# Mutating a minibinder against an Amycolatopsis pyridoxamine 5'-phosphate oxidase family protein

A tryptophan on a β-strand marks this binding site, along with a nearby proline and a helix bearing phenylalanine and tyrosine. The target is a pyridoxamine 5'-phosphate oxidase family protein from Amycolatopsis, and the binder is a helical miniprotein of 64 residues. All structures and binding changes here are computed, not measured in the lab.

Target sequence: MVLTKEEREEFLAQPHVGALSVVERPDRAPLVVPIWYQYTPGGELWVRTGPGARKTRAILAAGRFSLLAQRTSPTVRYVSVEGPVTRTEPDSEERSLEMASRYLPPGAAEEFVAYERKELGEHITVFLRPEHWLSADLGPG

Starting binder: GLPDFEAMTNSELRAYFEALKADLREKMPIVMSKLSPDQQDLFFMIVWPSIGLEDVDVDDNDDD

Each trial mutates the working design, the best binder so far. Residues belong to the binder unless marked as the target's.

## 1. What does L42P do in helix 3?

Result: Predicted affinity decreases. L42 rests against target V17, whereas the proline variant cannot be placed reliably. Proline lacks a backbone NH and probably disrupts the helix. Leucine stays.

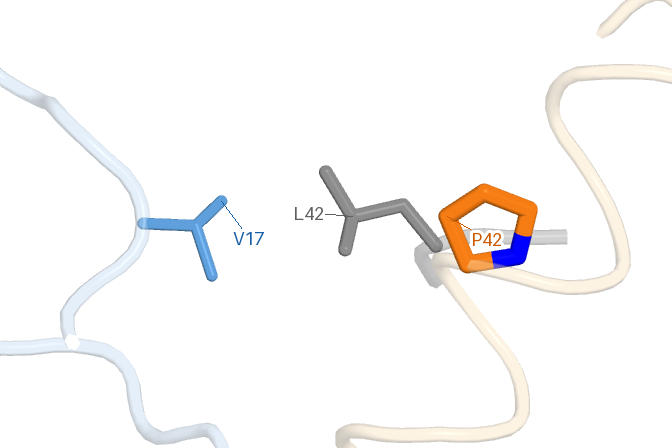
L42P beside target V17, with the old side chain gray, the new one orange and target residues blue. In every panel, a dashed line is a polar contact in that particular model; the text goes by what most predictions agree on, which may be fewer bonds.

## 2. How does P49S fare, further along helix 3?

Result: It brings a large predicted gain and enters the working design. Proline only grazes target K55. Serine hydrogen-bonds to the backbone of target P34, and its own backbone bonds to target K55. Elsewhere, L2 meets target L120, E6 forms a salt bridge with target R57, and D23 hydrogen-bonds to target Y115. A small polar residue may let the whole binder settle better.

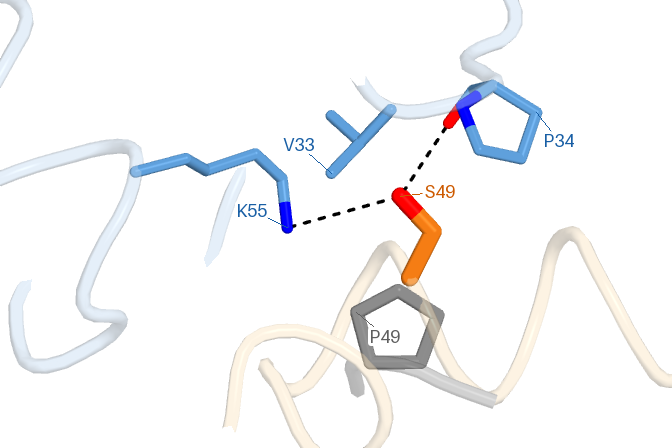
P49S with target V33, P34 and K55.

## 3. What follows from G52D, in the loop after helix 3?

Result: Predicted affinity decreases sharply, so glycine stays. G52 skims target A53 and K55, while aspartate presses against target A53 and R54 and hydrogen-bonds to the latter's backbone. However, L2, E6 and D23 lose contacts with target L120, R57 and Y115, respectively. Making room for a side chain here may shift the binder.

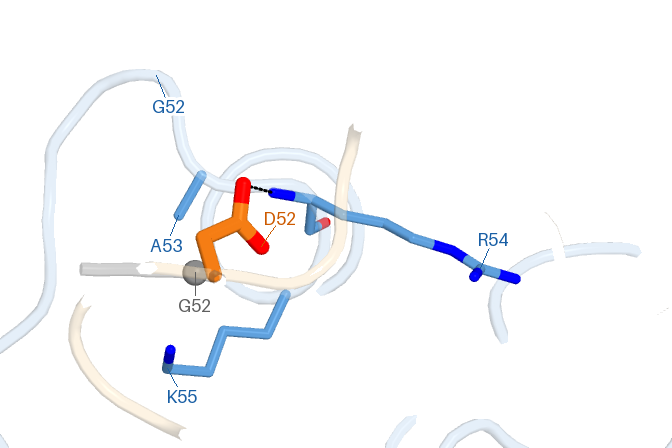
Binder G52D with target G52, A53, R54 and K55.

## 4. What is the effect of M28Y, between helices 1 and 2?

Result: It is predicted to be very damaging and is dropped. Methionine nestles among target E111, F112 and Y115, but tyrosine leaves no dependable binding arrangement. A broad, rigid ring probably fits this space poorly.

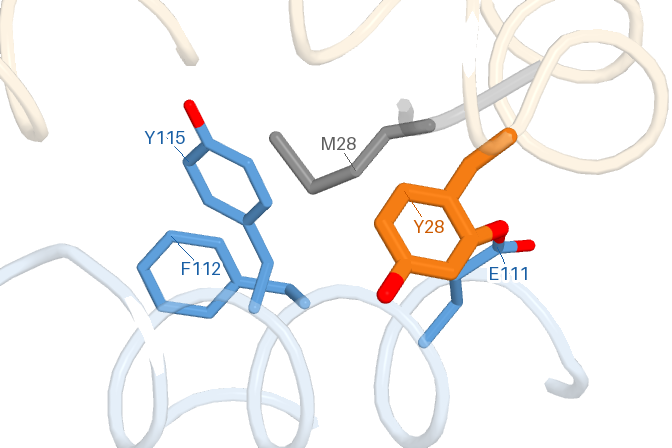
M28Y with target E111, F112 and Y115.

## 5. What do F17M and L24M do together in helix 1?

Result: The pair is predicted to be helpful, and both join the working design. Position 17 has no lasting target contact before or after, and position 24 lies against target Y115 either way. The contacts do not explain the gain, and neither mutation can be credited alone.

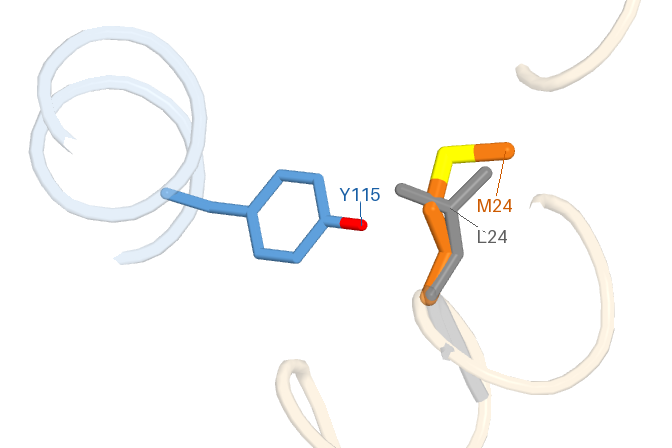
L24M beside target Y115.

## 6. How does E6A fare near the N-terminus?

Result: It is predicted to be harmless. Alanine gives up the salt bridge to target R57, and D57 loses its bridge to target R28, while D55 gains a hydrogen bond to the backbone of target R54. These charge pairs may contribute little. The working design keeps E6.

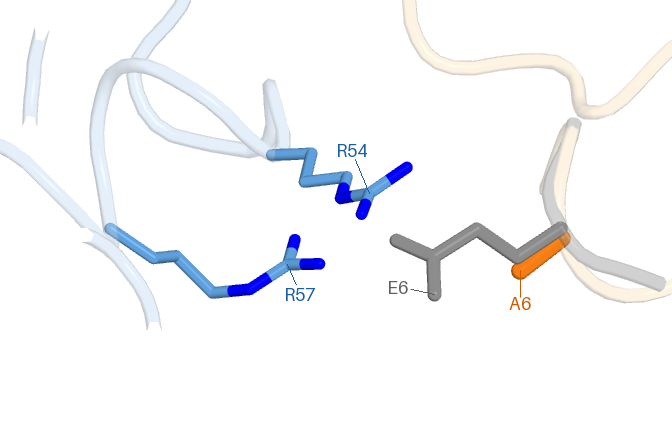
E6A with target R54 and R57.

## 7. What happens with I30E in helix 2?

Result: Predicted affinity is about the same, and isoleucine stays. Glutamate loses contact with target G107 and A108 but still touches target E111 and keeps the backbone hydrogen bond to it. That bond needs no particular side chain, which may explain the tolerance.

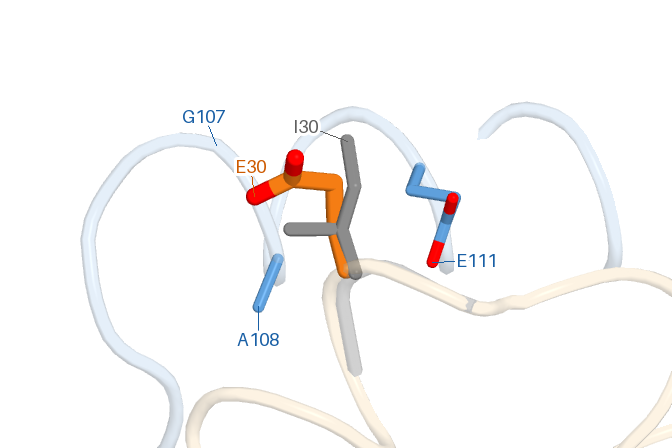
I30E with target G107, A108 and E111.

## 8. What does I46P do within helix 3?

Result: This is a predicted loss, and I46 remains. Isoleucine spans target P34, I35 and W36, while proline reaches only the tryptophan. Although L20 gains target L120, L35, L42 and S50 lose contacts with target L104, V17 and H123, respectively. Such scattered changes suggest a distorted helix.

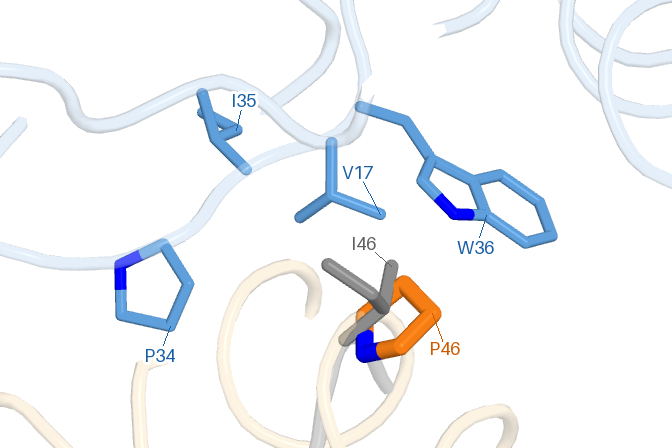
I46P with target V17, P34, I35 and W36.

## 9. How do S50A in helix 3 and E54R in the following loop fare?

Result: The pair is predicted to be tolerated, without improving the working design. Alanine keeps the backbone-to-backbone hydrogen bond with target G50 but loses the bonds to target H123. At position 54, glutamate brushes target P34 and arginine finds no stable partner. The lost interactions appear dispensable.

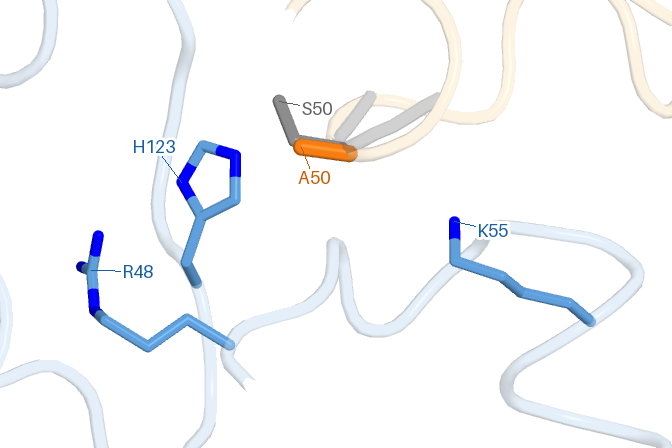
S50A with target R48, K55 and H123.

## 10. What comes of K34L in helix 2 with F43L in helix 3?

Result: Predicted affinity hardly moves, and neither is kept. L34 still touches target P105 but cannot make lysine's hydrogen bond to the backbone of target P106. L43 retains target W36 and F112 while losing target L104. Nearby, L35 picks up target P105, perhaps compensating.

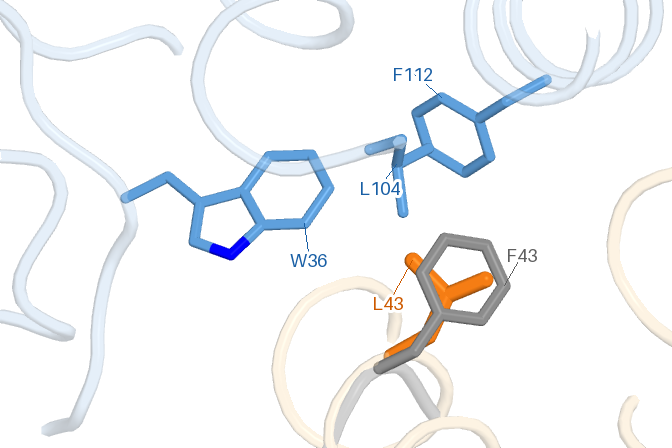
F43L with target W36, L104 and F112.

## 11. What does F43L do alone?

Result: It is predicted to be harmless, and the working design keeps phenylalanine. Leucine again loses target L104 and holds target W36 and F112. An aliphatic side chain seems sufficient against these rings. Comparison with trial 10 suggests that K34L is also roughly neutral.

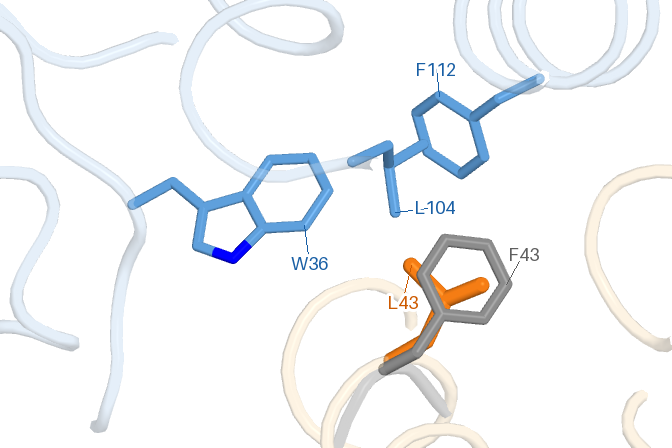
The single mutation F43L with target W36, L104 and F112.

## 12. What happens when M28I accompanies I46M?

Result: There is no clear predicted gain or loss, and neither is carried forward. In its loop, I28 keeps methionine's partners, target E111, F112 and Y115. In helix 3, M46 covers target P34, I35 and W36 and adds target V17. Both mutations preserve nonpolar contact, probably enough to maintain the fit.

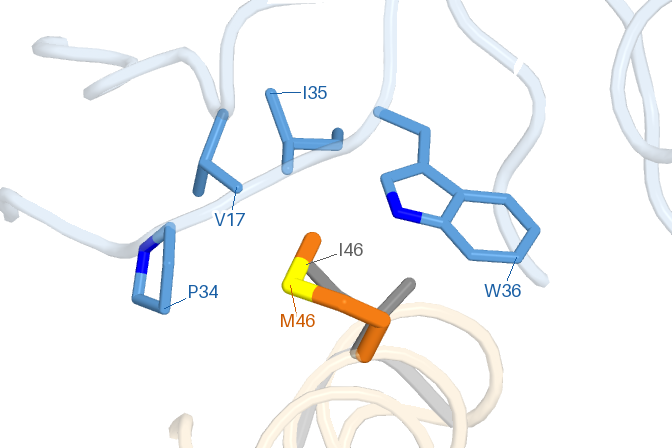
I46M with target V17, P34, I35 and W36.

## 13. How does K34L fare alongside L42V?

Result: Together they are predicted to be tolerated, and the working design is unchanged. L34 again keeps target P105 and forfeits the bond to target P106. The shorter V42 scarcely reaches target V17. Neither interaction seems essential.

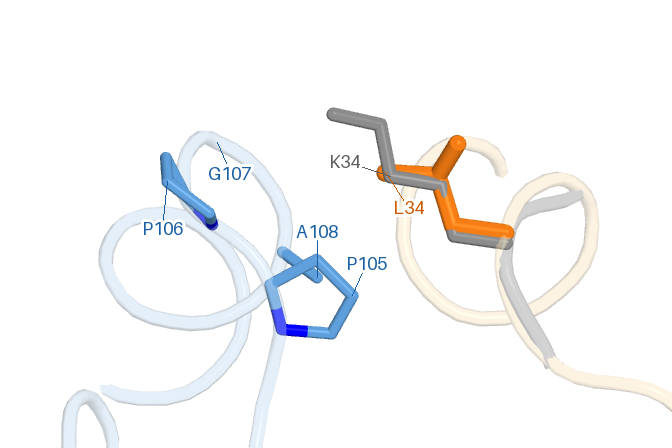
K34L with target P105, P106, G107 and A108.

## 14. What is the effect of E54L, in the loop after helix 3?

Result: Predicted affinity increases, and L54 enters the working design. Leucine sits against target P34, which glutamate only brushes. E6 also gains contact with target R54, and D55 hydrogen-bonds to that residue's backbone. A nonpolar side chain plausibly suits the proline ring, consistent with arginine finding no partner in trial 9.

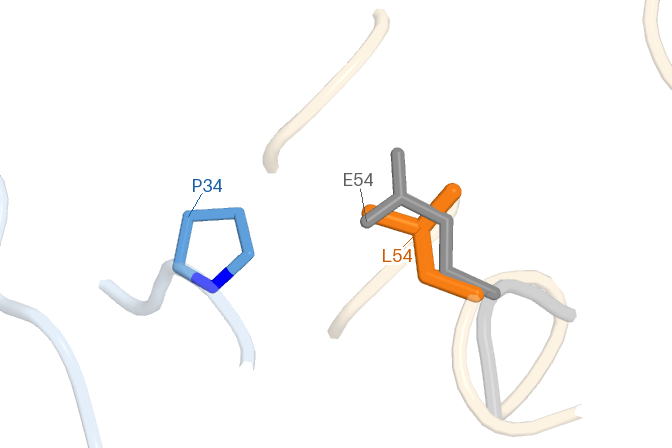
E54L beside target P34.

## 15. What do P29Y and V31Y do at the start of helix 2?

Result: They give a large predicted loss and are discarded. P29 lightly touches target E111, while V31 lies against target A108 and bonds through its backbone to target E111. The double mutant has no reliable placement. Crowding by the rings or loss of the helix-starting proline could be responsible, and this trial cannot separate them.

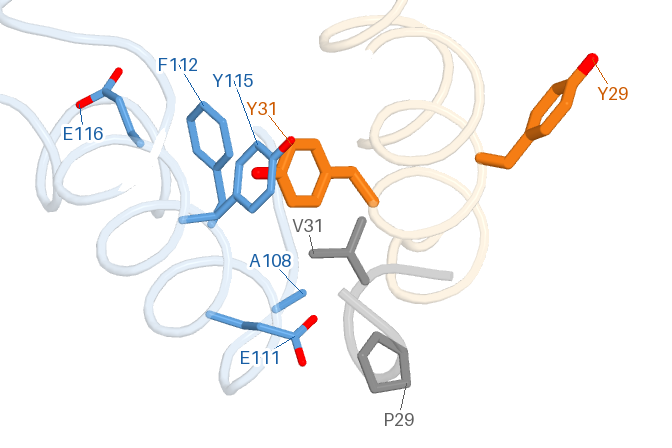
V31Y and P29Y laid onto the earlier design's pose, with target A108, E111, F112, Y115 and E116.

## 16. How does M28R fare in the loop before helix 2?

Result: It is predicted to be very harmful, so methionine stays. Arginine still touches target E111 and Y115 and adds a hydrogen bond to the former's backbone, but loses target F112. New contacts from L20 and M24 do not make up the difference. Placing a charge in this largely nonpolar spot is probably costly.

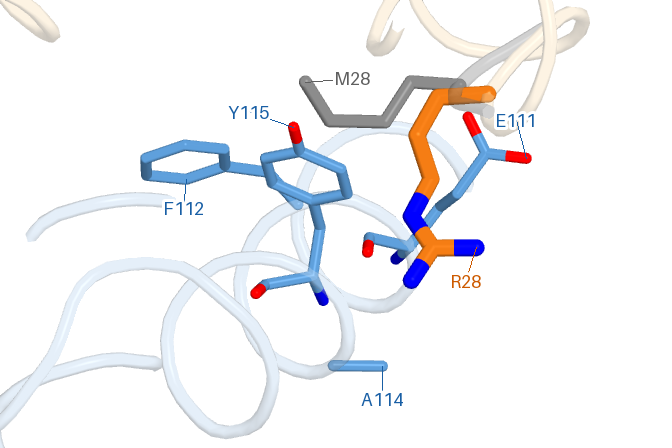
M28R with target E111, F112, A114 and Y115.

## 17. What does L42V do alone?

Result: Predicted affinity holds steady, and leucine is retained. Valine nearly loses contact with target V17, as in trial 13. The predicted loss with L42P therefore more likely reflects proline's effect on helix 3 than the missing leucine.

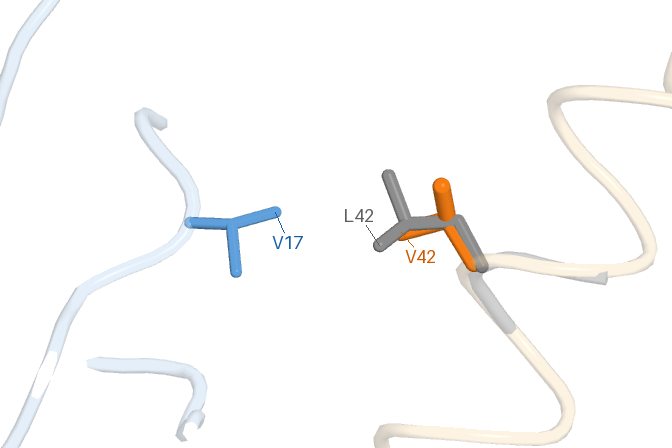
L42V beside target V17.

## 18. What follows from I46A in helix 3?

Result: It is predicted to be tolerated but is not adopted. Alanine keeps target W36 and loses target P34 and I35, while L42 parts from target V17. Proline sheds those same contacts in trial 8 and fares worse, again pointing to backbone disruption.

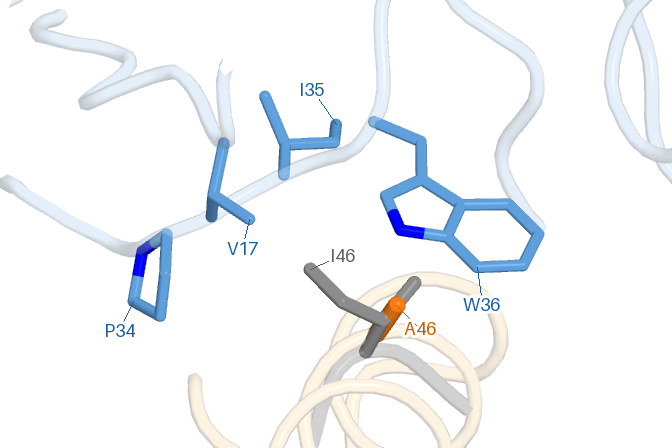
I46A with target V17, P34, I35 and W36.

## The final design and what the target wants

The best design carries F17M, L24M, P49S and E54L, a large predicted gain over the start.

Final sequence: GLPDFEAMTNSELRAYMEALKADMREKMPIVMSKLSPDQQDLFFMIVWSSIGLLDVDVDDNDDD

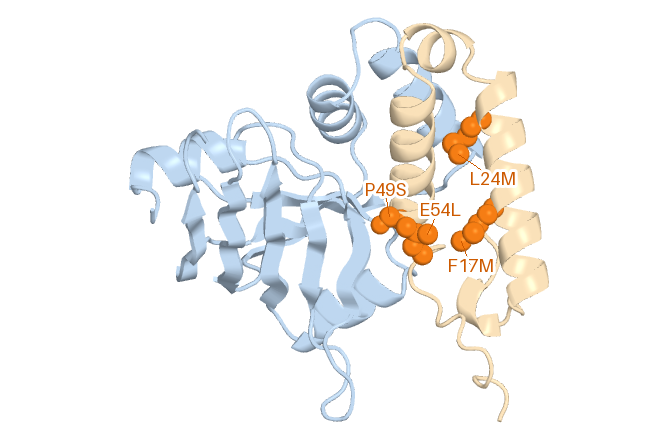
The final complex, with the target pale blue, the binder pale orange and side chains that differ from the start as orange spheres.

The predictions favor a nonpolar, non-aromatic side chain at binder position 28, against target E111, F112 and Y115. Methionine serves, and isoleucine is tolerated alongside I46M. Around target P34, they favor serine at 49 for hydrogen bonding and leucine at 54 for nonpolar contact, with glycine at 52 between them. Methionines at 17 and 24 are favored as a pair.

Binder positions 42, 43 and 46 cover the hydrophobic surface around target V17 and W36, and each accepts a smaller nonpolar residue. The side chains at 6, 30, 34 and 50 appear less critical.

The predictions argue against proline at 42, 46 or 49 in helix 3, tyrosine or arginine at 28, aspartate at 52, and paired tyrosines at 29 and 31.